Client: The target is an HMA domain-containing protein from a flowering plant: MDYRLYCMTLRMNIDCNGCYHKIRRALLQMQELESHLIDRKHGRVSVCGAFIPQDVAIKIRKRTNRRVEILEVREAAPPPPPPAAGGGGDGGAGHMA

My starting nanobody is: QLQLVETGGGLVKPGGSLRLSCVVSGFTLSSAIMAWVRQAPGKELEWVSDIHLRTGRIYYADSVKGRFTISTDNAKNTLYLQMSSLKPEDTAVYYCARIEFSPISIKYYWGQGTQVTVSS

The two are predicted to dock like this:
């Protein structure tokens, strides 16, 4: 099974405080999600972690009983090889683009 | 400034064992993944194992499952890879990596690597 990291942006209707809290509670209970952002103003939810994007979208829909539309999926590409050894551990600052 | 330093590599005969260490220094966040990634000569990077620091959840590649064990010692800020039943195909440079998550992006930090050679 391939190990892959993703960030994903979902469109969801978040038009009330109860809606926001239900979504937040669902996200916090999903251990495969390492981080999230709920953009209530634009009705968007962003998540990052080690997951299969469609499985997460389905789980969020089931736990919140709300439509979920996947707007974007970005896979973290396999990182390039580190710079030549020199004792400095921060050769690239963790950015792979 | 975050630094990752690997040690413990060396030459070992087939069937032998080695323990790799990765000492983490600098400020660290609890919401991260620590990983071992290897690159054999002329091959692409292979994700060997990782541990989610927040949950303790662990992953192993099929090629090493049952032979390698990842662990941490939080008091020493150290990540370990215990390698047993080593094979010639395990020969590679082994890198320690730390993966940090922001709400919309993923950041990688790498060590310098340590050579493991499995040969008669």
């Amino acid at each position: 099974m391939d190990y892959r990291l993703y960030c994903m942006t979902l469109r969801m209707n978040i038009d009330c405080n109860g809606c926001y809290h239900k979504i937040r509670r669902a996200l916090l209970q999903m251990q495969e999600l390492e981080s999230h952002l709920i953009d209530r103003k634009h009705g968007r939810v962003s998540v990052c972690g080690a997951f299969i994007p469609q499985d997460v979208a389905i789980k969020i829909r089931k736990r919140t009983n709300r439509r979920v539309e996947i707007l974007e999926v970005r896979e973290a590409a396999p990182p390039p090889p580190p710079p030549a050894a020199g004792g400095g551990g921060d050769g690239g600052a963790g950015h792979m683009a | 400034q975050l630094q990752l330093v690997e040690t413990g590599g060396g030459l070992v005969k087939p069937g032998g064992s080695l323990r790799l260490s990765c000492v983490v220094s600098g400020f660290t966040l609890s919401s991260a993944i620590m990983a071992w990634v290897r690159q054999a000569p002329g091959k692409e990077l292979e994700w060997v194992s990782d541990i989610h620091l927040r949950t303790g959840r662990i992953y192993y590649a099929d090629s090493v499952k049952g032979r390698f064990t990842i662990s941490t010692d939080n008091a020493k800020n150290t990540l370990y890879l215990q390698m047993s039943s080593l094979k010639p195909e395990d020969t590679a440079v082994y890198y320690c990596a730390r993966i940090e998550f922001s709400p919309i992006s993923i950041k990688y930090y790498w060590g310098q690597g340590t050579q493991v050679t499995v040969s008669s």

Numbering runs sequentially along each chain. How does the binder sit?

Consultant: These structures and binding effects are computed, not measured, and may be mistaken. The binder's CDR3 lies against the target's strands and nearby loops, with Phe101 on target Leu5, Glu34, Cys48 and Gly49. In CDR2, His52 and Arg54 engage target Glu34. Binder Trp47 and Asp50 meet target Tyr3, while binder Leu45, Tyr108 and Trp110 rest on a run of target prolines.

Client: Does the p.Asp50Val candidate hold the target more tightly?

Consultant: Seemingly yes, by prediction. Both side chains at this CDR2 position rest against target Tyr3, but valine offers the ring a nonpolar surface, probably avoiding the cost of burying a charge. Binder Ile33, Ile104 and Trp110 also gain contacts, though Arg54 loses a hydrogen bond. This becomes the parent sequence.

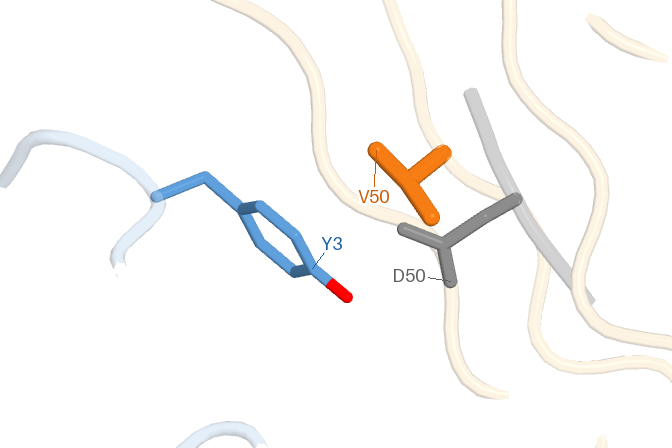
The p.Asp50Val swap beside target Tyr3, with the old side chain gray, the new one orange and target residues blue. These views use one predicted model apiece and draw its polar contacts as dashes; the discussion ignores those that don't recur across predictions.

Client: Evaluate the effect of p.Tyr59Val with p.Tyr109Leu on affinity.

Consultant: No discernible effect is predicted. In CDR2, position 59 keeps target Tyr3 and trades Asp2 for Met1. In CDR3, Tyr109 has no stable partner, and leucine only grazes target Gly89. The parent sequence stays.

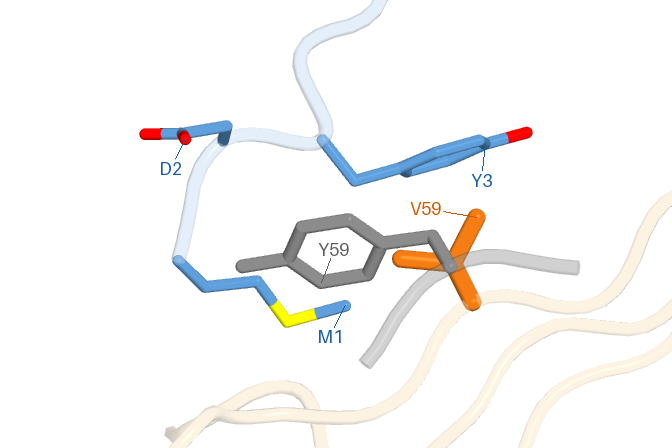
The p.Tyr59Val swap with target Met1, Asp2 and Tyr3.

Client: Up, down, or flat: binding after p.His52Arg?

Consultant: Flat, in the model. This CDR2 residue exchanges its hydrogen bond to target Tyr3 in the parent sequence for a salt bridge with target Glu34. The pose shifts and binder Arg54 loses its own bridge to that glutamate, so one arginine may simply replace another. The swap is not kept here.

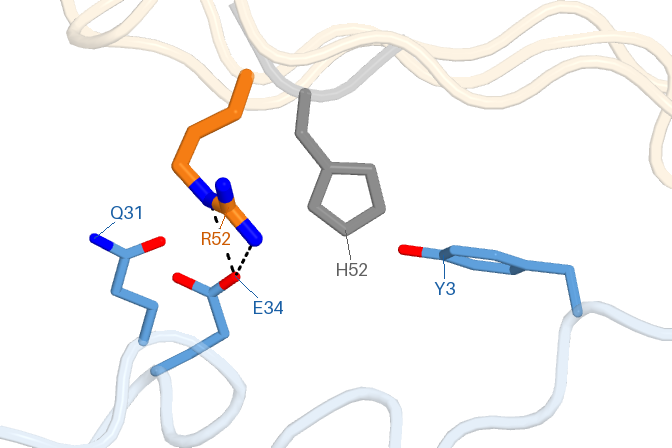
The p.His52Arg swap with target Tyr3, Gln31 and Glu34.

Client: Tell me if p.Tyr108Thr compromises binding.

Consultant: No, predicted binding is intact. The CDR3 tyrosine lies against target Leu5, Pro78 and Pro79, whereas threonine makes a backbone-to-backbone hydrogen bond with target Gly94. The binder moves and loses some other contacts, but its Arg57 gains a salt bridge to target Glu34, perhaps compensating. The parent sequence stands.

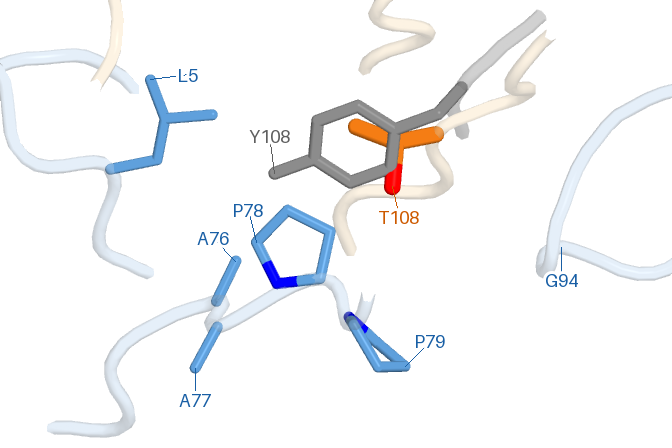
The p.Tyr108Thr swap with target Leu5, Pro78, Pro79 and Gly94.

Client: Does the p.Phe101Tyr candidate still hold on as well as before?

Consultant: No, it is predicted to hold far less well. The CDR3 ring still meets target Leu5, Glu34, Cys48 and Gly49, but the pose changes. Binder Ser102 loses its backbone hydrogen bond to target Ser35, and binder Ile104 and Ile106 leave target Leu37 and Leu5, respectively. Accommodating the added hydroxyl may displace the loop. Phenylalanine stays.

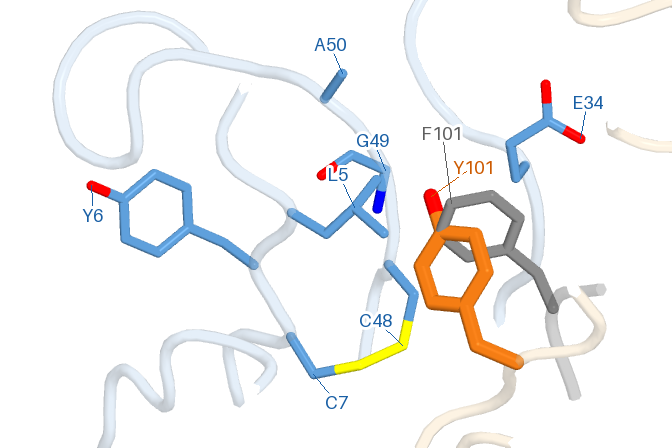
The p.Phe101Tyr swap with target Leu5, Glu34, Cys48 and Gly49.

Client: Would p.Tyr108Trp bind any differently from the parent sequence?

Consultant: No, essentially no difference is expected. Of tyrosine's target partners, Leu5, Pro78 and Pro79, the larger ring keeps only Pro79. In the shifted pose, binder Trp47 picks up target Leu5, which may offset the loss. The swap is set aside.

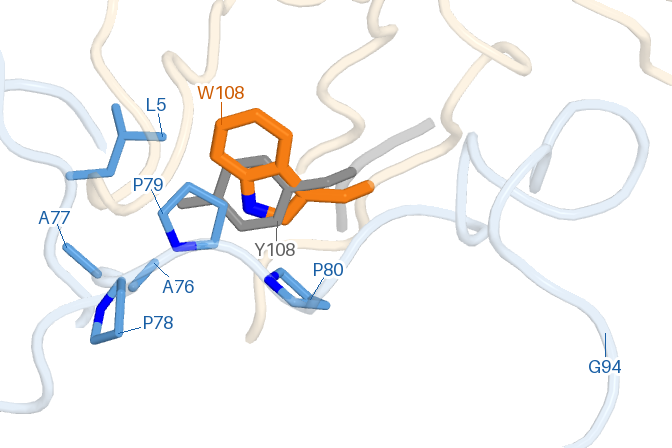
The p.Tyr108Trp swap with target Leu5, Pro78 and Pro79.

Client: Does p.Val50Tyr with p.Lys107Asp give a tighter hold?

Consultant: Seemingly not; the modelled grip loosens. Tyr50 leaves target Tyr3 for Arg4 and Leu5, hydrogen bonding to the latter's backbone. Binder Trp47, His52 and Tyr59 all lose target Tyr3 as the pose moves. In CDR3, Asp107 just brushes target His95, where lysine has no lasting contact. Crowding at position 50 is plausible, but neither swap is tested alone. Both are dropped.

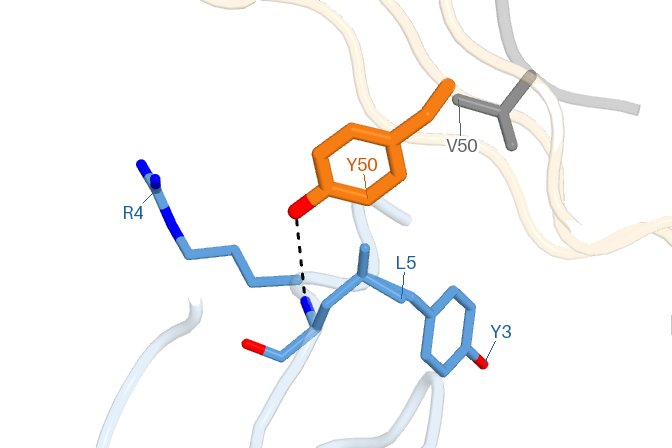
The p.Val50Tyr swap with target Tyr3, Arg4 and Leu5.

Client: How do p.Arg57Ser and p.Ile99Leu together affect affinity?

Consultant: Computed affinity shows no discernible change. In CDR2, serine gives up arginine's faint touch on target Gln31 and Glu32. In CDR3, isoleucine sits against target Leu5, while leucine only skims it and Tyr3. Binder Trp47 gains target Leu5, possibly covering for that. Neither swap is carried forward.

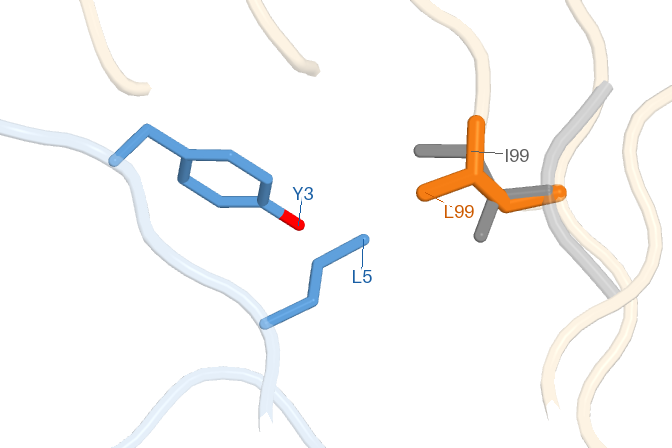
The p.Ile99Leu swap with target Tyr3 and Leu5.

Client: Is binding up, down, or flat after p.Arg57Tyr?

Consultant: Sharply down, by prediction. Tyrosine grazes target Arg4 instead of Gln31 and Glu32, which explains little by itself. The binder also shifts, gaining framework contacts on the target's prolines while its Val50 and His52 lose target Tyr3. Since serine is tolerated in the previous pair, the ring seems a likelier cause than the missing charge. Arginine stays.

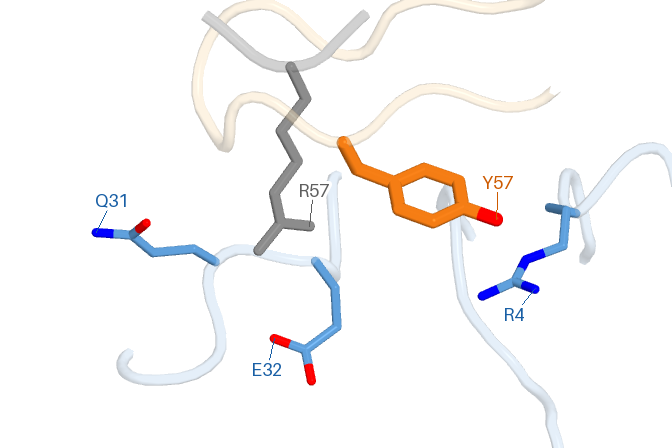
The p.Arg57Tyr swap with target Arg4, Gln31 and Glu32.

Client: Tell me whether p.His52Arg with p.Ile106Val compromises binding.

Consultant: It doesn't; predicted binding strengthens. Arg52 again takes over the salt bridge to target Glu34 from binder Arg54. In CDR3, the shorter Val106 keeps target Ala76 but releases Leu5 and Cys7, and in the new pose binder Trp47 hydrogen bonds to the backbone of target Tyr3. Arginine alone is neutral, so the valine appears to matter, by itself or in partnership, perhaps by letting the binder settle differently. Both enter the parent sequence.

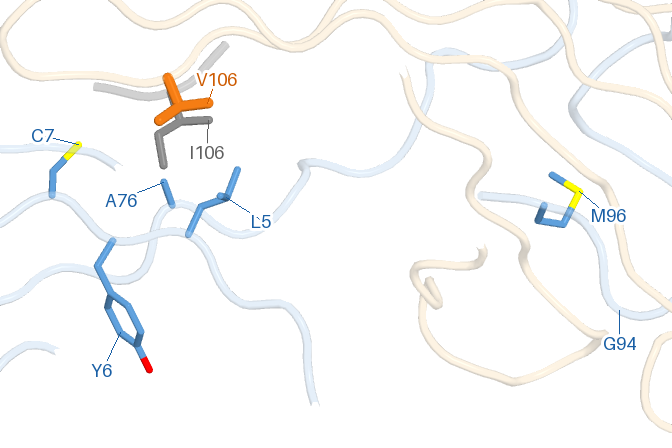
The p.Ile106Val swap with target Leu5, Cys7 and Ala76.

Client: With p.Ser102His and p.Pro103Leu, does the binder hold on as well as before?

Consultant: Yes, just as well, in the model. His102 loses serine's backbone hydrogen bond to target Ser35, but Leu103 makes one, where proline only skims that strand. The bond effectively moves one residue along CDR3. The parent sequence is unchanged.

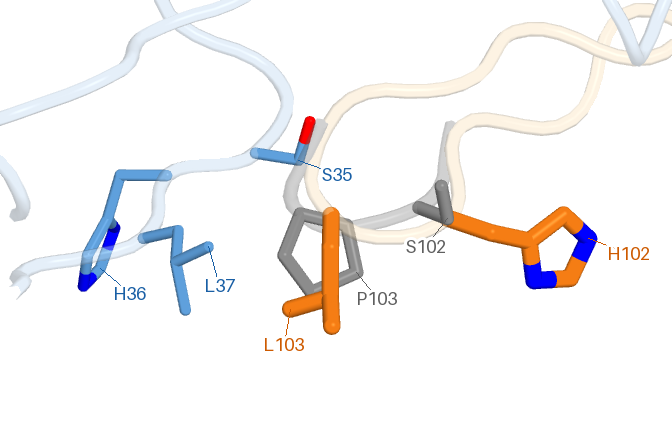
The p.Ser102His and p.Pro103Leu swaps with target Ser35, His36 and Leu37.

Client: Would p.Leu29Ser with p.Pro103Gly bind any differently?

Consultant: Yes, more strongly, by prediction. Position 29 in CDR1 has no steady partner either way. Gly103, which unlike proline has a backbone NH, takes over the bond to target Ser35 from binder Ser102. Leucine there also makes that bond without a gain, so it is probably not the whole explanation. Binder Ser31 gains a hydrogen bond to the backbone of target Glu34, and binder Val106 reaches target Cys48. Either swap could help the loops settle, and both join the parent sequence.

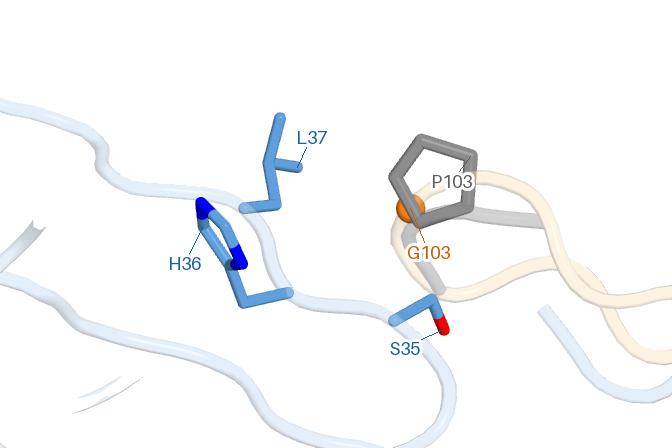
The p.Pro103Gly swap with target Ser35, His36 and Leu37.

Client: Does the candidate with p.Ile99Phe and p.Phe101Arg hold on more tightly?

Consultant: Seemingly not; its predicted grip loosens drastically. In the parent sequence both CDR3 residues cover target Leu5, and Phe101 also meets target Glu34 and Cys48. No reliable pose emerges, so the new contacts are unknown. Extra bulk and a charge may suit this largely nonpolar patch poorly. Both are dropped.

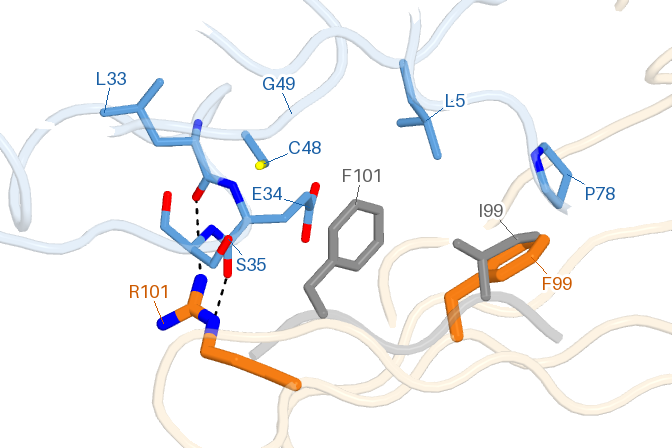
The p.Ile99Phe and p.Phe101Arg swaps with target Leu5, Glu34 and Cys48.

Client: Evaluate p.Ile104Val with p.Tyr108Arg for affinity.

Consultant: Predicted affinity decreases greatly. In CDR3, Val104 keeps target Leu37 and adds a backbone hydrogen bond to target Arg74. Tyr108 in the parent sequence bonds to the backbone of target Ala76 and lies along Ala77, Pro78 and Pro79. Arginine keeps only Pro78 and sits near target Arg74, so repulsion and lost packing may contribute as the pose shifts. Neither swap is kept.

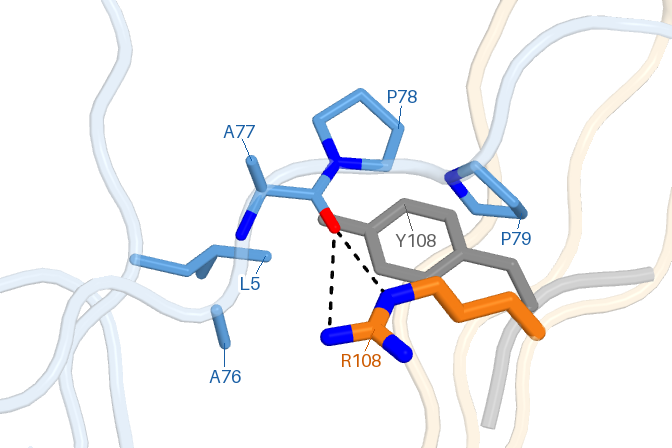
The p.Tyr108Arg swap with target Ala76, Ala77, Pro78 and Pro79.

Client: Up, down, or flat after p.Ser105Phe?

Consultant: Flat, as computed. Neither side chain at this CDR3 position makes a lasting target contact, so the ring apparently adds nothing. Serine stays.

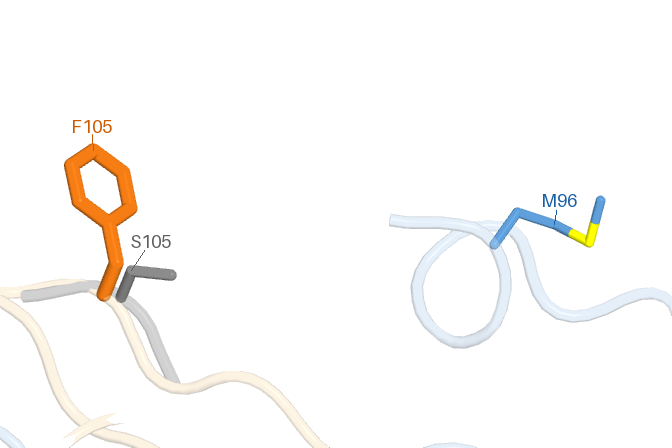
The p.Ser105Phe swap with target Met96.

Client: Tell me if p.Ser102Asn with p.Tyr108Val compromises binding.

Consultant: Yes, modelled binding is severely compromised. Asn102 loses serine's light touch on target Ser35. Val108 keeps target Ala77 but loses both prolines and the Ala76 hydrogen bond. The pose shifts, and binder Ser31 lets go of target Glu34. Losing tyrosine may matter, but that swap is not isolated, and threonine is tolerated there in an earlier parent sequence. Both are dropped.

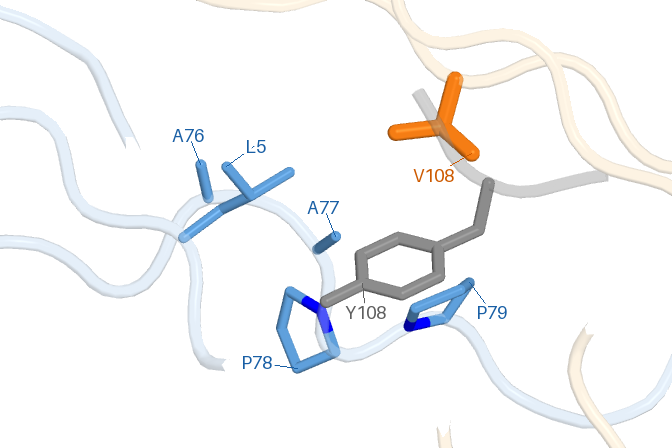
The p.Tyr108Val swap with target Ala76, Ala77, Pro78 and Pro79.

Client: Does the p.Ile104Leu candidate still hold the target as well?

Consultant: Yes, it is expected to hold just as well. Leucine keeps target Leu37 and adds contact with Ser46 and a backbone hydrogen bond to Arg74. Those additions bring no evident benefit, suggesting either aliphatic side chain serves. Isoleucine stays.

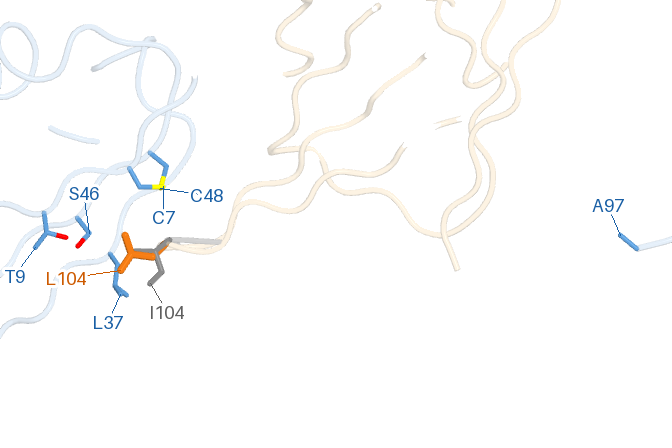
The p.Ile104Leu swap with target Leu37 and Ser46.

Client: Would p.Val50Leu bind any differently from the parent sequence?

Consultant: Yes, far more weakly, by prediction. Leucine still touches target Tyr3, but binder Trp47 loses both its packing and its hydrogen bond there, and binder Leu45 leaves target Pro81. The longer side chain may wedge the framework away. Valine stays.

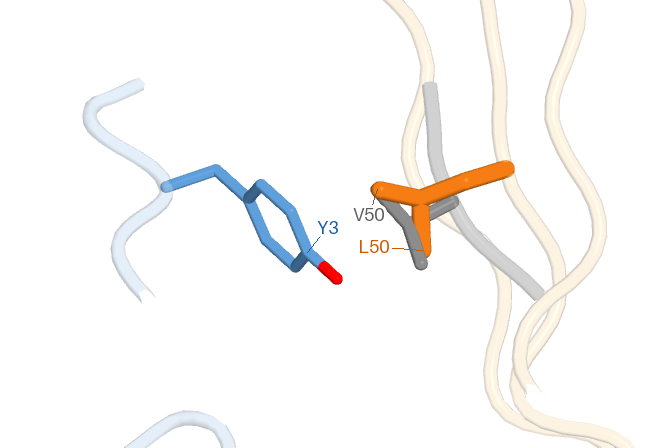
The p.Val50Leu swap with target Tyr3.

Client: Which design comes out best overall?

Consultant: The one carrying p.Leu29Ser, p.Asp50Val, p.His52Arg, p.Pro103Gly and p.Ile106Val. It is predicted to bind far better than the start, with a confidently modelled interface: QLQLVETGGGLVKPGGSLRLSCVVSGFTSSSAIMAWVRQAPGKELEWVSVIRLRTGRIYYADSVKGRFTISTDNAKNTLYLQMSSLKPEDTAVYYCARIEFSGISVKYYWGQGTQVTVSS

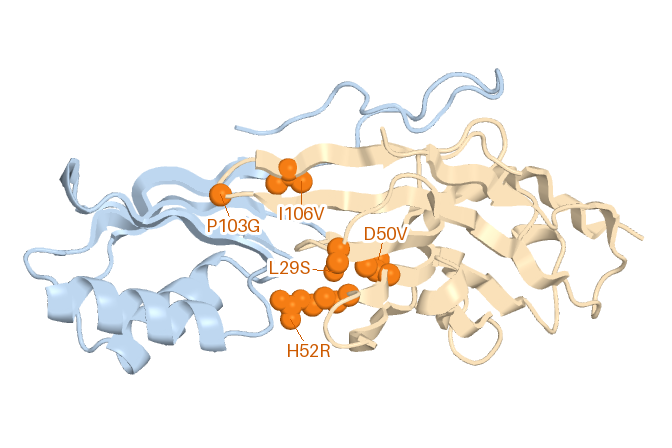
The final complex, with the target pale blue, the binder pale orange and side chains that differ from the start as orange spheres.

Client: What does this target want from a binder?

Consultant: The predictions favor closely fitted nonpolar side chains. Target Tyr3 is best served by a compact valine at binder position 50, flanked by Trp47 and Tyr59. Target Leu5 and Cys48 suit a patch made of binder Ile99, Phe101 and Val106, and target Leu37 takes isoleucine or leucine at 104. Binder Tyr108, Trp110 and Leu45 cover the target's prolines.

On the polar side, they favor an arginine facing target Glu34, with binder Arg52 paying off alongside Val106, and a CDR3 backbone hydrogen bond to target Ser35, with binder Gly103 favored alongside Ser29.

They disfavor larger residues at binder position 50 and tyrosine at 57 or 101. On the less certain evidence of paired swaps, they also argue against phenylalanine at 99 with arginine at 101, and against arginine or valine at 108.